# Fitting a nanobody to a Streptomyces glutaredoxin-like protein

Oily side chains gain from being buried, while polar ones need new hydrogen-bond partners when they lose their water. A binder for this site on a Streptomyces glutaredoxin-like protein has to manage both, because a helix and neighboring strands present the two kinds side by side.

The target sequence: MQGTLTMYSTTWCGYCRRLKSQLDREGISYVEINIEEDPQSAAFVEKANNGNQTVPTVLVVPPNGGENIVMTNPSLAQVKQALAI

The starting nanobody: QVQLQESGGGLVQTGGSLRLSCKASGRTSSLLYMAWSRQAPGKQREFVASIMLILGVPYYSGSVKGRFTVSRDNAKETVYLQMNDLKPEDSAVYYCAAARLPILADDLDSYEYWGRGTQVTVSS

The predicted pose of the binder on its target:
Amino acid sequence: MQGTLTMYSTTWCGYCRRLKSQLDREGISYVEINIEEDPQSAAFVEKANNGNQTVPTVLVVPPNGGENIVMTNPSLAQVKQALAI
Amino acid sequence: QVQLQESGGGLVQTGGSLRLSCKASGRTSSLLYMAWSRQAPGKQREFVASIMLILGVPYYSGSVKGRFTVSRDNAKETVYLQMNDLKPEDSAVYYCAAARLPILADDLDSYEYWGRGTQVTVSS
């Protein structure tokens, strides 16, 4: 089973654009959710970040059935490690 | 495969309370969302509430907000729907649903797994 990557972002987020560019360059698939357009996802990001809507925040479902991983502003290396690639 | 089993339905008087449970079994570790929908005779299926299992973040339809509460257990295998201040229009078969992928919470067509339902009947 292949792992999945969700990025919680906004359209104006510079760190989000950088991470997306890195993922695109490596051919790593992801789903992007704009938290300005999804109140449940905004609340999730807030809860994950001590009350702040900090982006990018990523959610990884690992391929091996391990626990889901939430990371705030991760490096590409951290994302790849969480995806086991 | 994921299997969903609802329980807790029954007959209750107007103004009363009822708590539904939905237990997920099988390959549940990848589930991101669990949700409740309902369907009354002759009506279309209606979104009720959902919960993002990571961190327990809820979302409610306008018709139930403030009266119903969705929650989950620590193992993220069971989701609950606490229904307070019940009205006859809440009478329906209540279905549990689950999804592994990011979705809009109220888009019922995006939910991958469905339970068999539990009947809730609210008498006047």

Numbering is sequential along each chain, with no antibody scheme. All structures and changes in binding here are computed, not measured. Each trial modifies the running best, initially the starting nanobody, and is compared with it.

## 1. What does L32I do in CDR1?

L32I is about level by the score and is not kept. Leucine rests against the target's L59, and isoleucine reaches both L59 and V61. Elsewhere, binder R27 picks up target M1. The added contacts bring no clear benefit, suggesting that either hydrophobic shape suits these strand residues.

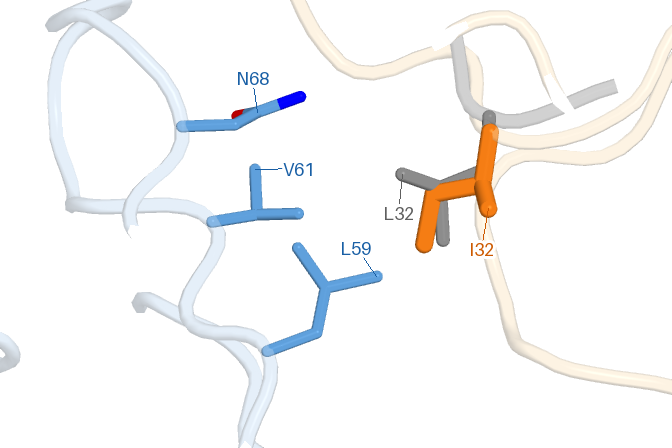
Binder L32I near target L59, V61 and N68, with the old side chain gray, the new one orange and target residues blue. Each close-up shows one of several predicted models, with close polar atoms joined by dashes; the text follows the consensus of the predictions, so the two can differ.

## 2. How does V57Y fare in CDR2?

By the score, V57Y is far inferior. Valine sits against Q40, A43 and F44 on the target helix, with a backbone hydrogen bond to Q40. The tyrosine variant cannot be placed reliably, so its contacts are unknown, but the ring may be too bulky here.

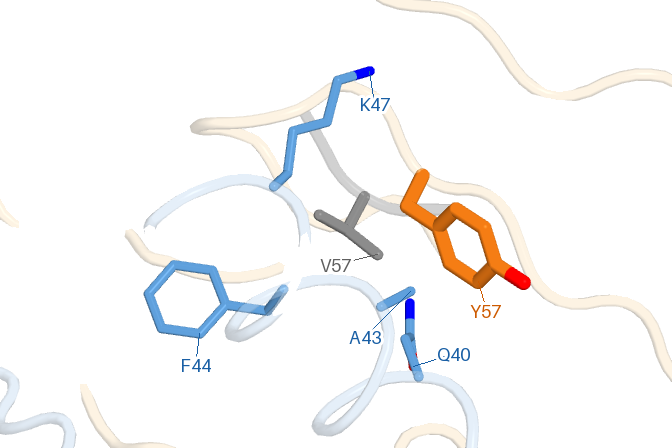
Binder V57Y with target Q40, A43, F44 and K47.

## 3. What happens when L32I accompanies V57I?

Together, L32I and V57I are far inferior by the score, and no dependable complex emerges. Since L32I alone changed little, suspicion falls on V57I. Even one extra carbon may upset valine's fit against the target helix.

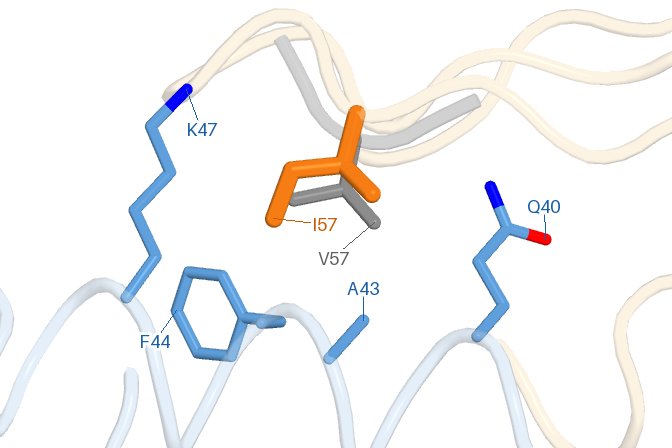
Binder V57I with target Q40, A43, F44 and K47.

## 4. What comes of I54V?

I54V is superior by the score and joins the running best. This CDR2 residue touches target F44, L59 and N68 both before and after, so the contacts do not explain the gain. Perhaps the shorter side chain settles more easily between helix and strand.

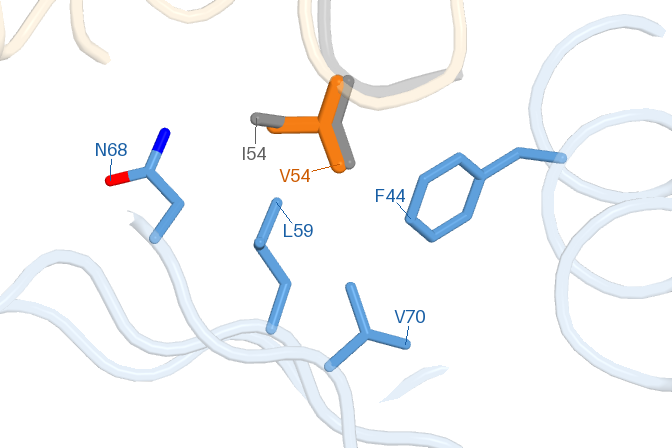
Binder I54V among target F44, L59, N68 and V70.

## 5. How does the design respond to L55G?

L55G leaves it far inferior by the score, with an uncertain binding position. In CDR2, leucine covers target F44, K47 and A48, and its backbone hydrogen-bonds to K47. Glycine removes that hydrophobic cover and may also loosen the loop.

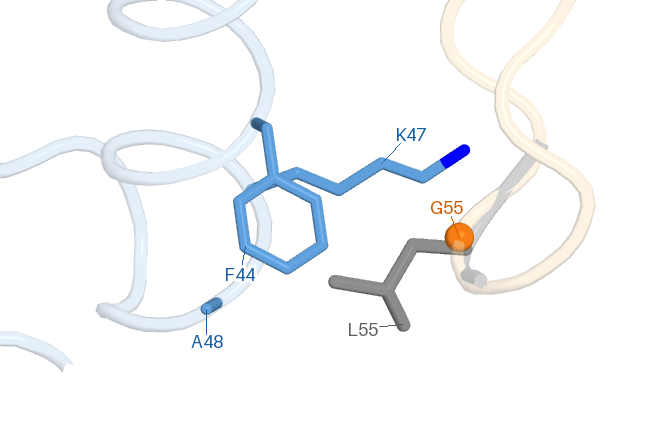
Binder L55G, overlaid on the earlier design's pose, with target F44, K47 and A48.

## 6. Does Y33F make a difference?

Y33F is essentially tied by the score, so tyrosine stays. Either ring at this CDR1 position only grazes target Q40, although binder M52 loses its contact with Q40 in the variant. The hydroxyl appears to contribute little.

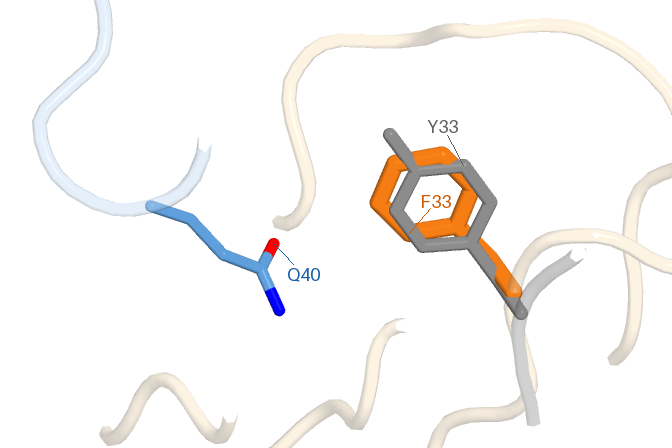
Binder Y33F beside target Q40.

## 7. What is the effect of V57N?

The V57N variant is far inferior by the score and has no trustworthy placement. Asparagine is close to valine in size but would set a polar amide against target A43 and F44. Taken with tyrosine and isoleucine, it suggests that this position needs both small size and hydrophobic character.

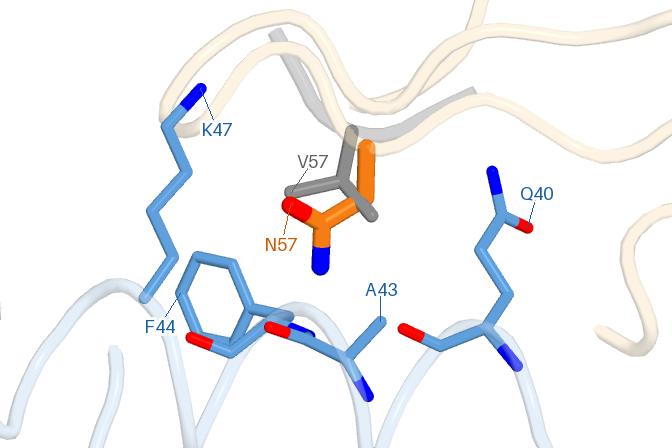
Binder V57N, overlaid on the earlier design's pose, with target Q40, A43, F44 and K47.

## 8. What does A105T do in CDR3?

A105T proves superior by the score and is carried forward. Alanine merely brushes target Q40. Threonine hydrogen-bonds to target D38 through both backbone and side chain, lies against P39, and bonds to the backbone of Q40. Binder V57 also gains contact with target K47. A hydroxyl can both donate and accept hydrogen bonds, which probably suits this polar spot at the start of the helix.

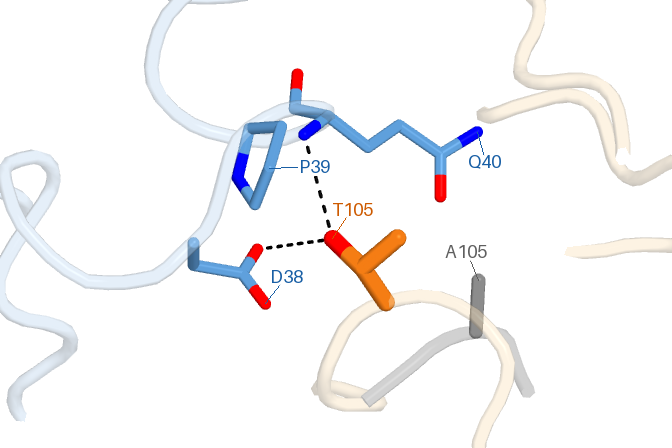
Binder A105T with target D38, P39 and Q40.

## 9. How does I103P turn out?

With I103P, the design is superior by the score and becomes the running best. In CDR3, isoleucine skims target D38, whereas proline makes a backbone hydrogen bond to Q40. Its ring may hold the loop in a shape that presents the carbonyl.

The interface also shifts. Binder Y33 and T105 now lean on target Q40, and binder L101 reaches T4. Meanwhile, binder M52 leaves Q40, and the backbone bonds from binder L55 to K47 and V57 to Q40 disappear.

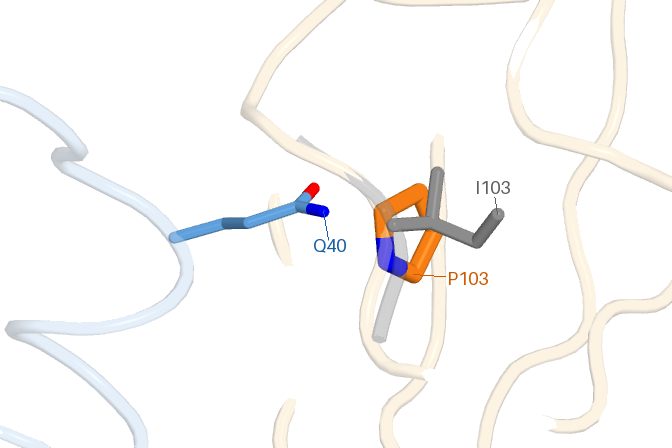
Binder I103P beside target Q40.

## 10. What do G56D and S110G do together?

G56D with S110G is superior by the score, and both substitutions are kept. Neither position, in CDR2 and CDR3 respectively, touches the target consistently before or after, and binder L55 loses contact with target F44. The contacts leave the gain unexplained, and neither substitution can be credited alone.

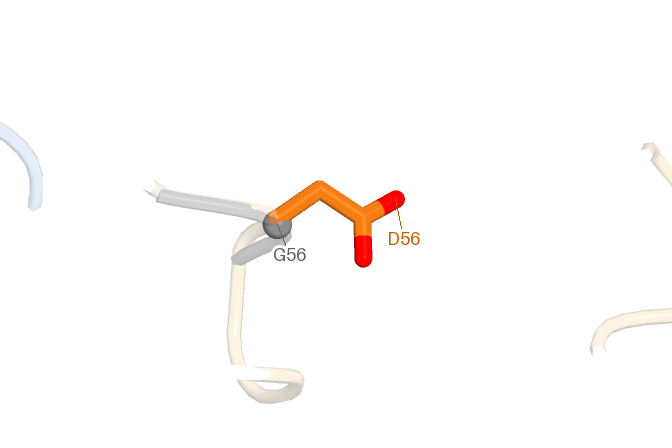
Binder G56D, with no target residue close enough to draw.

## 11. Does S30N change anything?

The score puts S30N roughly even with the running best, which stands. In CDR1, serine has no lasting target contact, and asparagine only glances off target M1 and V61. So light a touch probably buries too little surface to matter.

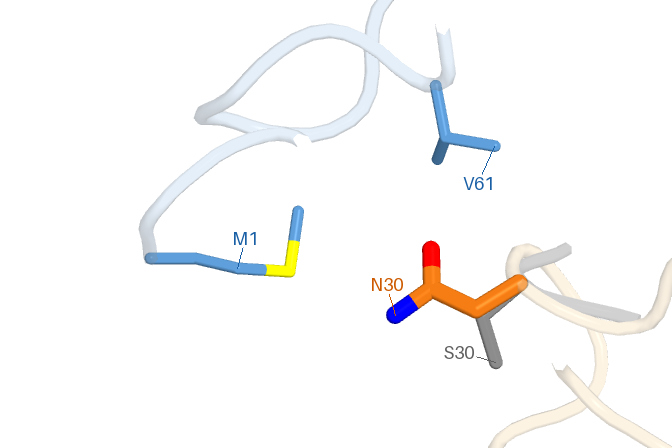
Binder S30N near target M1 and V61.

## 12. How does V54I fare alongside Y111H?

The combination of V54I and Y111H is far inferior by the score. Valine now touches target F44 and N68, and isoleucine adds L59. In CDR3, histidine loses tyrosine's faint contact with target Q40. Binder L32 also lets go of target L59, and binder P102 of target I33. The result fits the earlier preference for valine, but the blame cannot be divided between the substitutions.

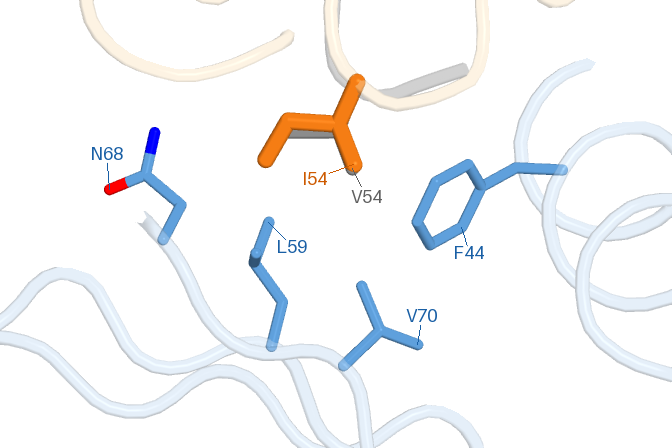
Binder V54I among target F44, L59, N68 and V70.

## 13. What follows from L104I?

L104I is comparable by the score and is not adopted. This CDR3 leucine lies against target I33 and D38, while isoleucine makes only slight contact with D38 and Q40. Leucine's closer fit seems to be worth little.

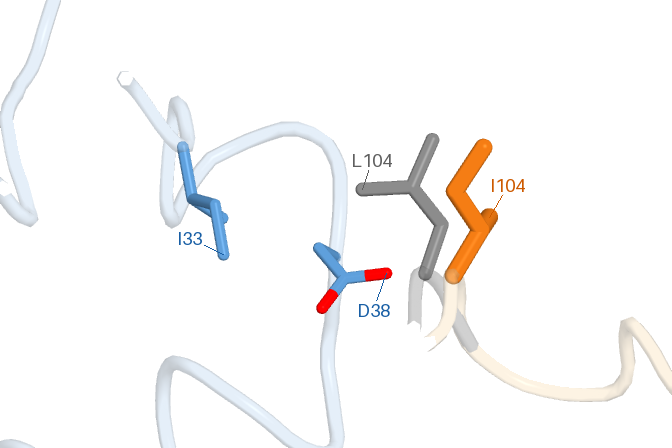
Binder L104I with target I33 and D38.

## 14. What does P103G do to the design?

P103G makes it far inferior by the score. Proline's backbone bond to target Q40 gives way to light contact with I33 and D38. Binder T105 loses target P39 and its bond to the Q40 backbone, and binder V57 loses K47. Binder V54 regains target L59, and L55 regains F44 and its K47 bond, without making up the difference. Since proline outperforms both isoleucine and glycine, its rigidity plausibly organizes CDR3.

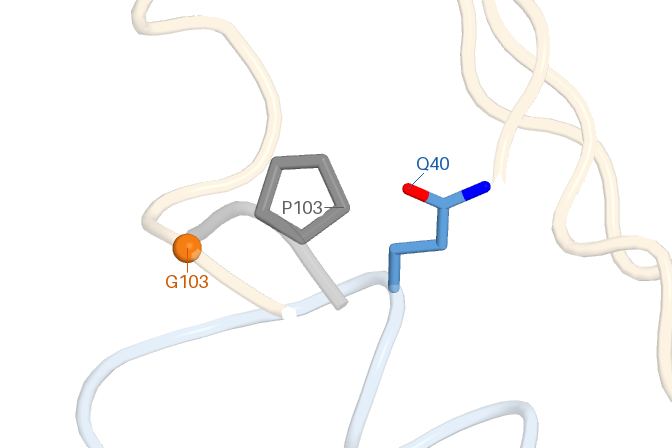
Binder P103G beside target Q40.

## 15. How does P102W perform?

By the score, P102W is inferior by a wide margin. This CDR3 proline sits on target T6 and I33, and tryptophan retains only I33. Binder L104 loses target D38, although binder V54 and L55 recover L59 and F44, respectively. The large ring may fit poorly against the strands, or the loop may miss proline's constraint.

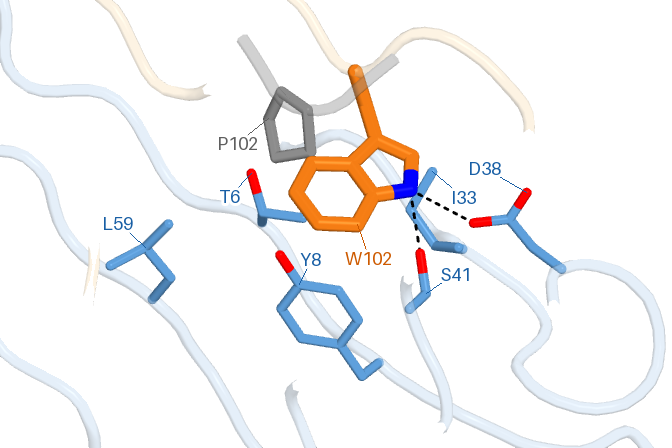
Binder P102W with target T6, Y8, I33, D38, S41 and L59.

## 16. What difference does L104Q make?

L104Q is on a par by the score, so leucine remains. Glutamine trades leucine's contacts with target I33 and D38 for passing ones with D38 and Q40. As with isoleucine, little changes, suggesting that this position tolerates polar and hydrophobic side chains alike.

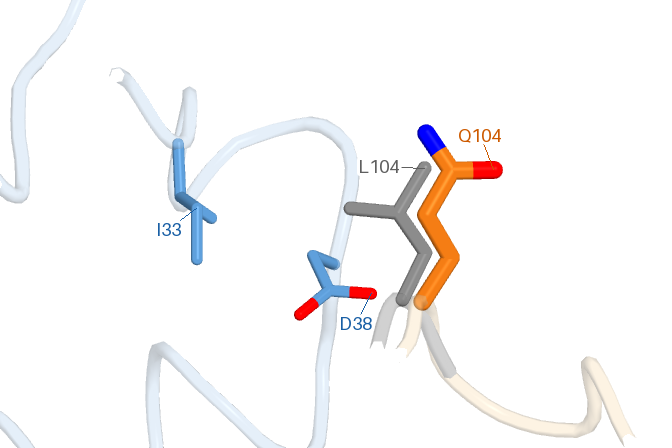
Binder L104Q with target I33 and D38.

## What this target wants from a binder

The best design comes from trial 10 and carries I54V, G56D, I103P, A105T and S110G. It is far superior to the start by the score, and its interface is predicted with confidence.

Its sequence: QVQLQESGGGLVQTGGSLRLSCKASGRTSSLLYMAWSRQAPGKQREFVASIMLVLDVPYYSGSVKGRFTVSRDNAKETVYLQMNDLKPEDSAVYYCAAARLPPLTDDLDGYEYWGRGTQVTVSS

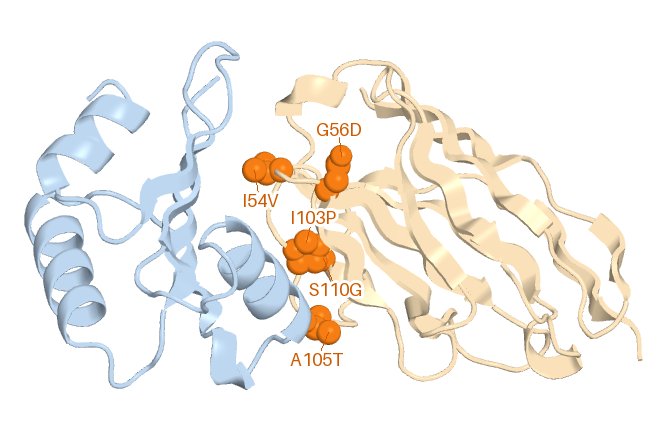
The final complex, with the target pale blue, the binder pale orange and side chains that differ from the start as orange spheres.

The predictions favor hydrophobic CDR2 side chains along the target helix. Binder M52, V54 and V57 gather around target F44, while L55 covers K47 and A48. Valine is preferred at both 54 and 57. On the target's strands, binder L32 meets L59 and V61, L101 meets T4, and the compact P102 meets T6 and I33.

Around target D38, P39 and Q40, the predictions favor well-placed hydrogen bonds: from binder S50, from the backbone of a rigid proline at 103, and from a small hydroxyl-bearing threonine at 105. Binder Y33 and Y59 flank Q40. D56 and G110 are supported only as a pair, while binder positions 30, 32, 33 and 104 tolerate the alternatives tried.

For predicted binding, the changes to avoid are a larger or polar residue at binder position 57, glycine at 55 or 103, tryptophan at 102, and V54I combined with Y111H.